The starting design is an antibody Fv modelled against a putative quinol monooxygenase from Marinicaulis sp., where its loops cover a largely helical patch and the strands beside it.

Target sequence: MFNVLNRITCVAGERERVASIIAESAKALPGCRLYAVSLDRQDENAIWVYEVWASEQHHAESLKLDSIQQAMMAARDSITGAERIFAADSFSMTGDNF

Starting design: VH: EVQLQQSGAELVRAGSSVKMSCKASGYTFTDYRMNWVKQRPGQGLEWIGYIDPGNSKTKYNEKFKGKTTLTVDKSSSTAYMQLRSLTSEDSAVYFCAREDVKVPKNPLDYWGQGTTLTVSS VL: DIQMTQTTSSLSASLGDRVTISCRASQDLYLGLNWYQQKPDGTVKLLIYYADNLFSGVPSRFSGSGSGTDYSLTISNLEQEDIATYFCQQGLLLPLTFGGGTKLEIK

Computed backbone of the complex, before any changes:
């Protein structure tokens, strides 16, 4: 499976609104196995987005979805940074089926 | 049918201010953000900022804060940009460009013809 | 700020050629990349938005491609009216930033 971690930094006071936009955009994503939106414990302006996809192609196609593009447009002015931390291939995965 | 008609060329003295206009037609003015872009000869394009005509909210590139003020007149569908404390560095062509926010992509889809500003010492 | 680089500042090609113009970003744009044409008279038009979508009224010989940090504009079957400077622009983060431009000339 294809894994990505992104770090999103926000305008002060806007983190929760941005996290909500991102989380809402992630509903019913074809080929998505996990979409975890997390609030950084030390940086009050930082969000972590960890994603697991059936394939890199599913992830690439997700960027063309209306829901993802609408989220990016809605969040643009409230975001100060968006950085890919890593991309990786799954070796093994254990856990509940969310 | 979408048109952005900008005001004519300006020749102004260093230290003064100038206000240029961008008149919109062929669409609902308050539905789109108006962006401004600077182009100096031999240099690329620099984004100055935008104004939302519906609520007068502005965003500025940090490089242009203090230099520029963006305003609108909704009754005439006209956006304005004022530049203050002019120097030779402000000599450029200035474009207005409409920001499409109805589609979930933010391109500058239609541009004005540009206003040439020349700042003399 | 996201730096946009067009390493080729000028390019000469013949009528009918296929031309590819490259653009590199200092970080992943998540397809948030647009292309503009500036004619010699200074007029600017949107060509491609969100990496590969053709804007209304733009000839189909223009196409966009790429992802991540690397994007390209392709002009197939080059025509005289394609003499222009081509700019890429990222729309992911404010401030919006542009590449330095690639001037296309017909030889």
């Amino acid at each position: 499976m294809f894994n990505v971690l992104n770090r999103i930094t926000c305008v002060a006071g806007e983190r929760e609104r941005v996290a909500s936009i991102i989380a809402e955009s992630a509903k019913a994503l074809p080929g998505c196995r996990l979409y975890a939106v997390s609030l950084d414990r030390q940086d009050e302006n930082a969000i972590w987005v960890y994603e697991v996809w059936a394939s890199e192609q599913h992830h690439a196609e997700s960027l063309k979805l209306d829901s993802i593009q609408q989220a990016m447009m809605a969040a643009r002015d409230s975001i100060t940074g968006a950085e890919r931390i890593f991309a990786a291939d799954s070796f093994s995965m254990t856990g509940d089926n969310f | 049918e979408v048109q952005l008609q900008q005001s004519g060329a300006e020749l102004v003295r260093a230290g003064s201010s100038v206000k240029m206009s961008c008149k919109a037609s062929g669409y609902t003015f308050t539905d789109y953000r108006m962006n401004w872009v600077k182009q100096r000869p031999g240099q690329g394009l620099e984004w100055i900022g935008y104004i939302d005509p519906g609520n007068s909210k502005t965003k500025y590139n940090e490089k242009f804060k203090g230099k520029t003020t963006l305003t609108v007149d909704k009754s005439s569908s006209t956006a304005y940009m004022q530049l203050r404390s002019l120097t030779s560095e402000d000599s450029a062509v200035y474009f207005c460009a409409r920001e499409d926010v109805k589609v979930p992509k933010n391109p500058l889809d239609y541009w004005g013809q540009g206003t040439t500003l020349t700042v003399s010492s | 700020d996201i730096q946009m680089t067009q390493t080729t500042s000028s390019l000469s090609a013949s009528l009918g050629d296929r031309v590819t113009i490259s653009c590199r970003a200092s970080q992943d744009l998540y397809l948030g990349l647009n292309w503009y044409q500036q004619k010699p008279d200074g007029t600017v038009k949107l060509l491609i938005y969100y990496a590969d979508n053709l804007f209304s009224g733009v000839p189909s010989r223009f196409s966009g491609s790429g992802s991540g940090t690397d994007y390209s504009l392709t002009i197939s079957n080059l025509e005289q009216e394609d003499i222009a400077t081509y700019f890429c622009q990222q729309g992911l983060l404010l401030p919006l930033t542009f590449g330095g431009g690639t001037k296309l000339e017909i030889k």

Residues are numbered sequentially along each chain, not by an antibody scheme. Every structure here, and every gain, loss or tie in binding, is a computed estimate rather than a measurement.

The heavy chain meets a charged pair on the target. Heavy-chain E99 forms a salt bridge with R76, while heavy-chain R33, Y50 and K59 gather around D77. The light chain covers target L63 and M72, with salt bridges to target K64 and R84. Each variant is built on, and judged against, the best design so far, called the template.

Carrying heavy-chain K105P, the binder is predicted to bind better than the starting design. In CDR-H3, the lysine only brushes target Q69 and M73, and the proline lightly touches target R76. Light-chain Y50 gains packing on target L63 and M72, while light-chain Y30 and L94 lose some of theirs. A compact side chain may suit this spot better than a long, positive one near an arginine. This variant becomes the template.

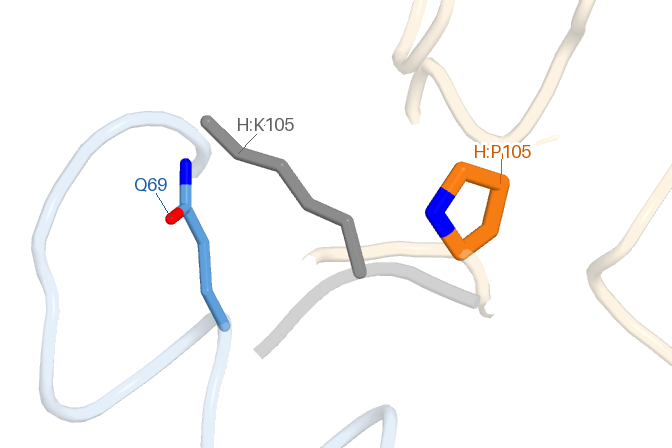
Heavy-chain K105P, with the old side chain in gray, the new one in orange and target Q69 in blue. Throughout, dashed lines are the polar contacts of just the one model drawn; some don't hold up in repeat predictions, and the text doesn't count them.

The predicted effect of light-chain N53R on binding is a reduction. This CDR-L2 position trades a faint contact with target K64 for a hydrogen bond to target Q69, but light-chain Y50 stops packing on target M72. An exposed hydrogen bond competes with water and may not repay the lost packing. The template keeps N53.

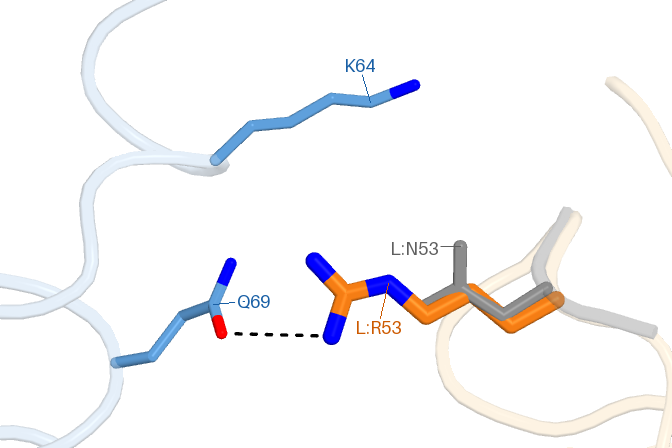
Light-chain N53R beside target K64 and Q69.

With light-chain G32N in place, the binder is expected to outbind the template. The CDR-L1 glycine has no steady contact with the target, and the asparagine just grazes target M72. So light a touch explains little, though replacing a flexible glycine may steady the loop. The swap is carried forward.

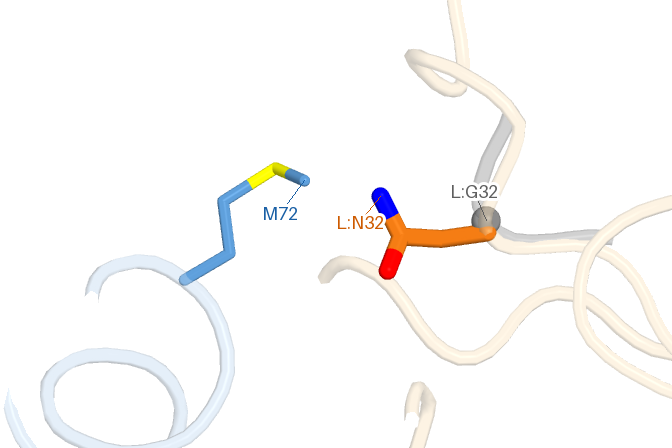
Light-chain G32N near target M72.

For heavy-chain V101I, computed affinity is similar to the template's. Both side chains sit in CDR-H3 at the very edge of target M73, and the extra carbon finds no new packing. V101 stays.

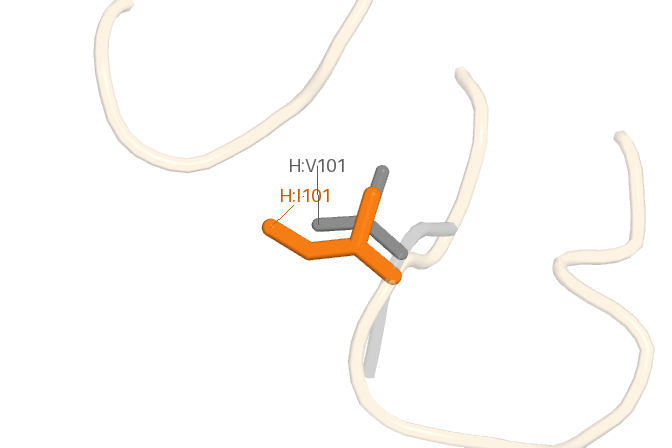
Heavy-chain V101I, with no target residue close enough to draw.

If you combine heavy-chain V101I/P104L with light-chain Y30H, predicted binding goes down sharply. Heavy-chain I101 remains peripheral. Heavy-chain P104 rests against target Q69 and M73, whereas the leucine only skims M73. In CDR-L1, the histidine keeps the tyrosine's packing on target L63 but loses its hydrogen bond to target N6. Since V101I is neutral alone, suspicion falls on the other two swaps, which this variant cannot separate. None is kept.

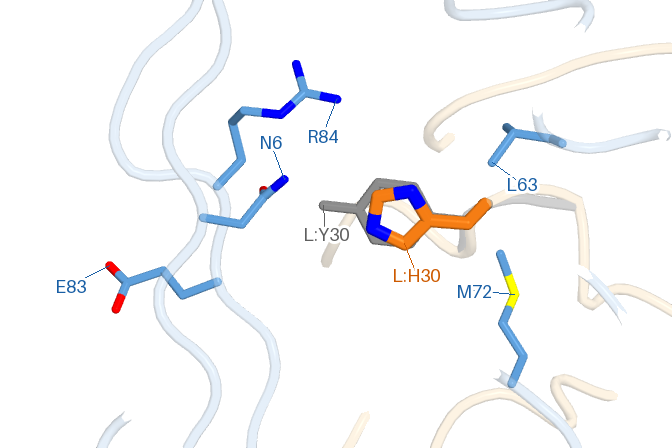
Light-chain Y30H among target N6, L63, M72, E83 and R84.

Heavy-chain V103D is predicted to leave binding essentially unchanged. Valine and aspartate alike make only glancing contact with target M73, so this CDR-H3 position is probably exposed enough to accept a charge. Nearby, heavy-chain P104 adds packing on target Q70, and heavy-chain N106 shifts from target R76 to M73. The template stands.

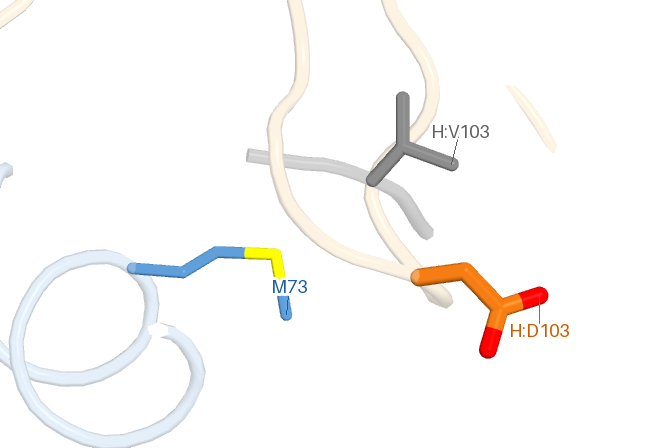
Heavy-chain V103D near target M73.

Carrying heavy-chain V103D/P105S and light-chain L92F, the binder improves on the template in modelled binding. In CDR-L3, the leucine loosely borders target R76, I79 and A82, whereas the phenylalanine settles against A82. Light-chain Y30 also regains packing on target M72 and forms a hydrogen bond to target R84. Both new heavy-chain residues merely brush target M73. A broad ring lying against the target's strand is a plausible source of the gain, but no variant isolates it. All three swaps enter the template.

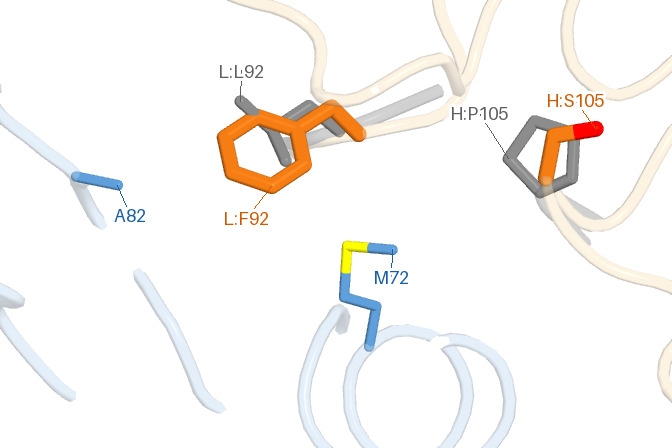
Light-chain L92F and heavy-chain P105S, with target M72 and A82.

The computed effect of light-chain Y50R is a large reduction in binding. This CDR-L2 tyrosine hydrogen-bonds to the backbone of target L63 and lies against target Q69 and M72, while arginine keeps only the Q69 packing. Farther off, heavy-chain Y50 and K59 lose contacts with target D77, and light-chain Y30 loses its bond to target R84. A flexible, charged side chain seems a poor substitute for a ring that both covers a methionine and positions a hydroxyl. The tyrosine stays.

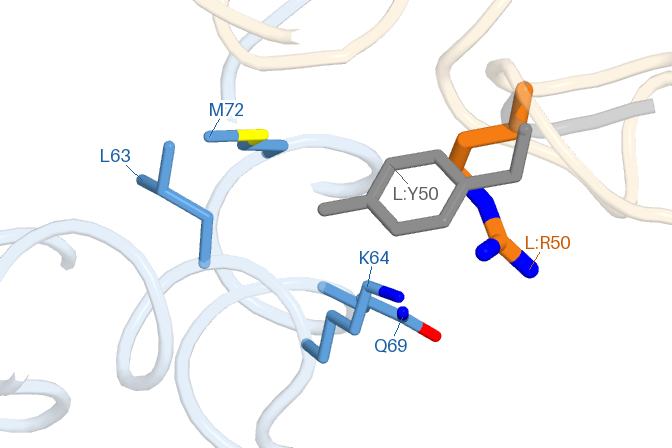
Light-chain Y50R among target L63, K64, Q69 and M72.

With light-chain L96W in place, the binder is predicted to fall far short of the template. The CDR-L3 leucine scarcely reaches target R76, and the tryptophan has no steady target contact at all. The losses appear at target D77, which gives up its hydrogen bond and packing with heavy-chain Y50 and its backbone bond with heavy-chain K59. This part of CDR-L3 usually lies where the two antibody chains meet, so the bulky ring may displace its heavy-chain neighbours. L96 is retained.

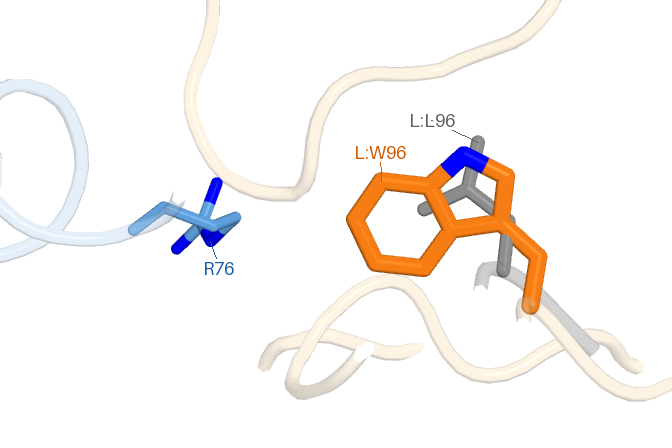
Light-chain L96W near target R76.

Heavy-chain K102F gives about the same predicted affinity as the template. Either residue at this CDR-H3 position only grazes target M73. Phenylalanine can pair well with methionine, but here it apparently cannot get close enough. The swap is not kept.

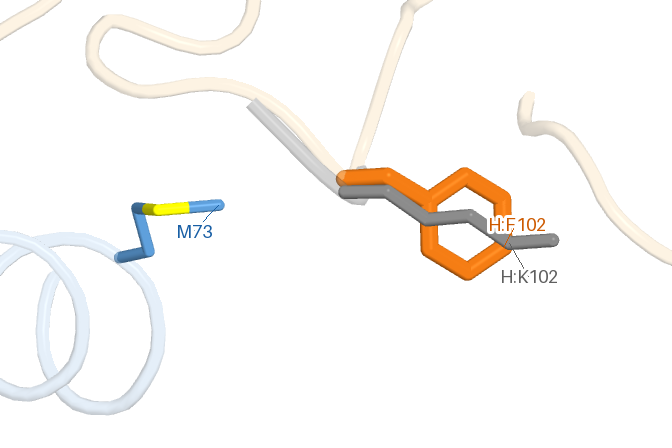
Heavy-chain K102F near target M73.

If you make heavy-chain S105N, modelled binding goes down. The residue's faint contact moves from target M73 to Q69. Its neighbour, heavy-chain N106, leaves target R76 for M73, and light-chain F92 gains packing on target M72. The same N106 shift accompanies the neutral V103D variant, so the contacts do not readily explain this loss. A preference for compact residues would fit, with proline and serine appearing in better designs than lysine and asparagine. S105 remains.

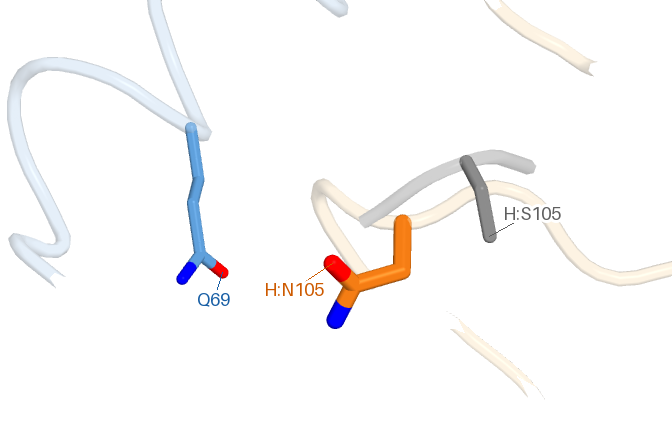
Heavy-chain S105N near target Q69.

Light-chain D52Q is predicted to leave binding about where it is. The CDR-L2 aspartate's salt bridge to target K64 disappears, the glutamine finds no steady partner, and light-chain L31 also comes off K64. Exposed salt bridges often contribute little because both charges are well solvated when apart, which may be the case here. The template keeps D52.

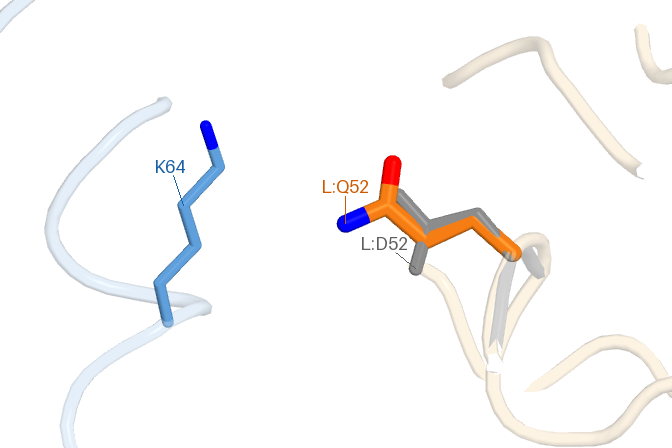
Light-chain D52Q beside target K64.

Carrying light-chain Y30A, the binder is essentially unchanged in computed binding. Alanine still sits against target L63, but the tyrosine's packing on target M72 and hydrogen bond to target R84 are gone. Well connected as it looks, this CDR-L1 ring appears dispensable. With no gain, Y30 stays.

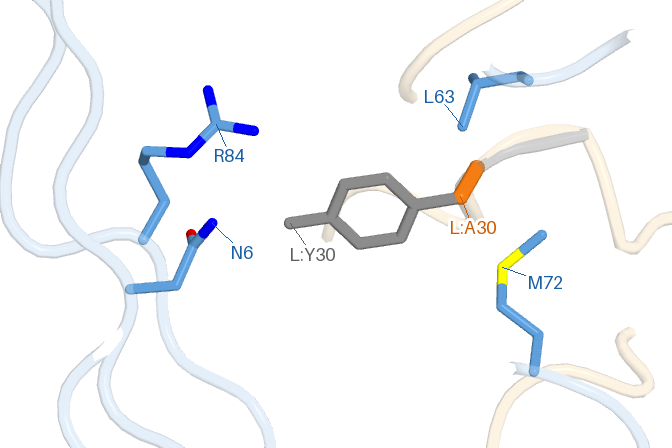
Light-chain Y30A among target N6, L63, M72 and R84.

The effect of heavy-chain D103Q together with light-chain D28N/L31F is a predicted reduction in binding. Heavy-chain position 103 stays at the fringe of target M73. In CDR-L1, the asparagine reduces a salt bridge with target R84 to a light touch, while the phenylalanine covers target L63 and K64 as the leucine does. Light-chain Y30 loses its hold on target M72 and R84, though Y30A suggests that this costs little. The missing charge at light-chain 28 or the added bulk at 31 could be responsible, but neither is tested alone. All three swaps are dropped.

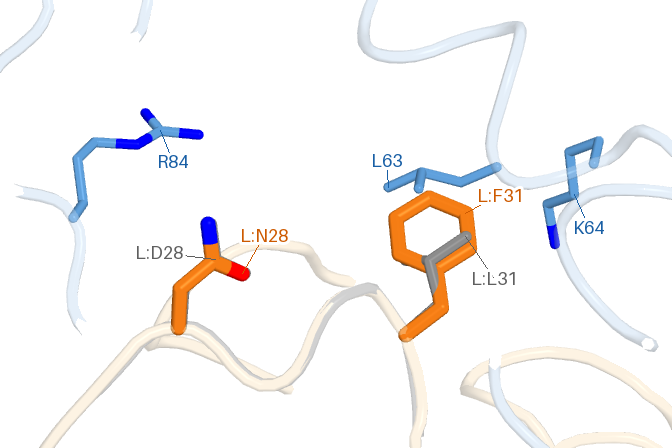
Light-chain D28N/L31F with target L63, K64 and R84.

With heavy-chain P104L alone in place, the binder is expected to underperform the template by a wide margin. Proline fits against target Q69 and M73, whereas leucine retains only Q69, and light-chain Y30 slips off target M72. Proline's ring probably both shapes CDR-H3 and fits the helix surface in a way leucine cannot. This swap could also account for the earlier large drop in the variant that includes it. P104 is retained.

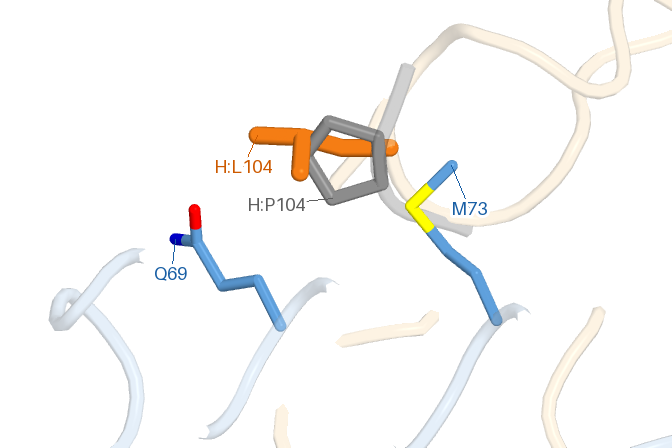
Heavy-chain P104L beside target Q69 and M73.

The best design overall carries heavy-chain V103D/K105S and light-chain G32N/L92F. It is predicted to bind far better than the start, and its interface is modelled with confidence.

Final design: VH: EVQLQQSGAELVRAGSSVKMSCKASGYTFTDYRMNWVKQRPGQGLEWIGYIDPGNSKTKYNEKFKGKTTLTVDKSSSTAYMQLRSLTSEDSAVYFCAREDVKDPSNPLDYWGQGTTLTVSS VL: DIQMTQTTSSLSASLGDRVTISCRASQDLYLNLNWYQQKPDGTVKLLIYYADNLFSGVPSRFSGSGSGTDYSLTISNLEQEDIATYFCQQGFLLPLTFGGGTKLEIK

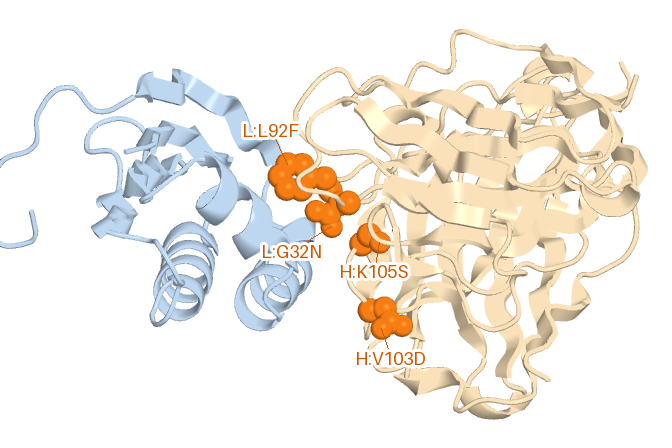
The final complex, with the target in pale blue, the binder in pale orange and side chains that differ from the start as orange spheres.

For this target, the predictions favor close packing on the helical surface at L63, Q69, M72 and M73, most clearly from a tyrosine at light-chain 50 and a proline at heavy-chain 104. They also appear to favor an intact polar network around target R76 and D77, supplied by heavy-chain R33, Y50, K59 and E99, although these are never swapped directly. Asparagine is preferred to glycine at light-chain 32, and a compact residue suits heavy-chain 105. Phenylalanine at light-chain 92, aspartate at light-chain 28 and leucine at light-chain 31 have support only from combined swaps.

Heavy-chain 101 to 103 tolerate the single swaps tried, as do light-chain 30 and 52, but offer no predicted gain. The changes to avoid are arginine at light-chain 50 or 53, tryptophan at light-chain 96, leucine at heavy-chain 104, and lysine or asparagine at heavy-chain 105.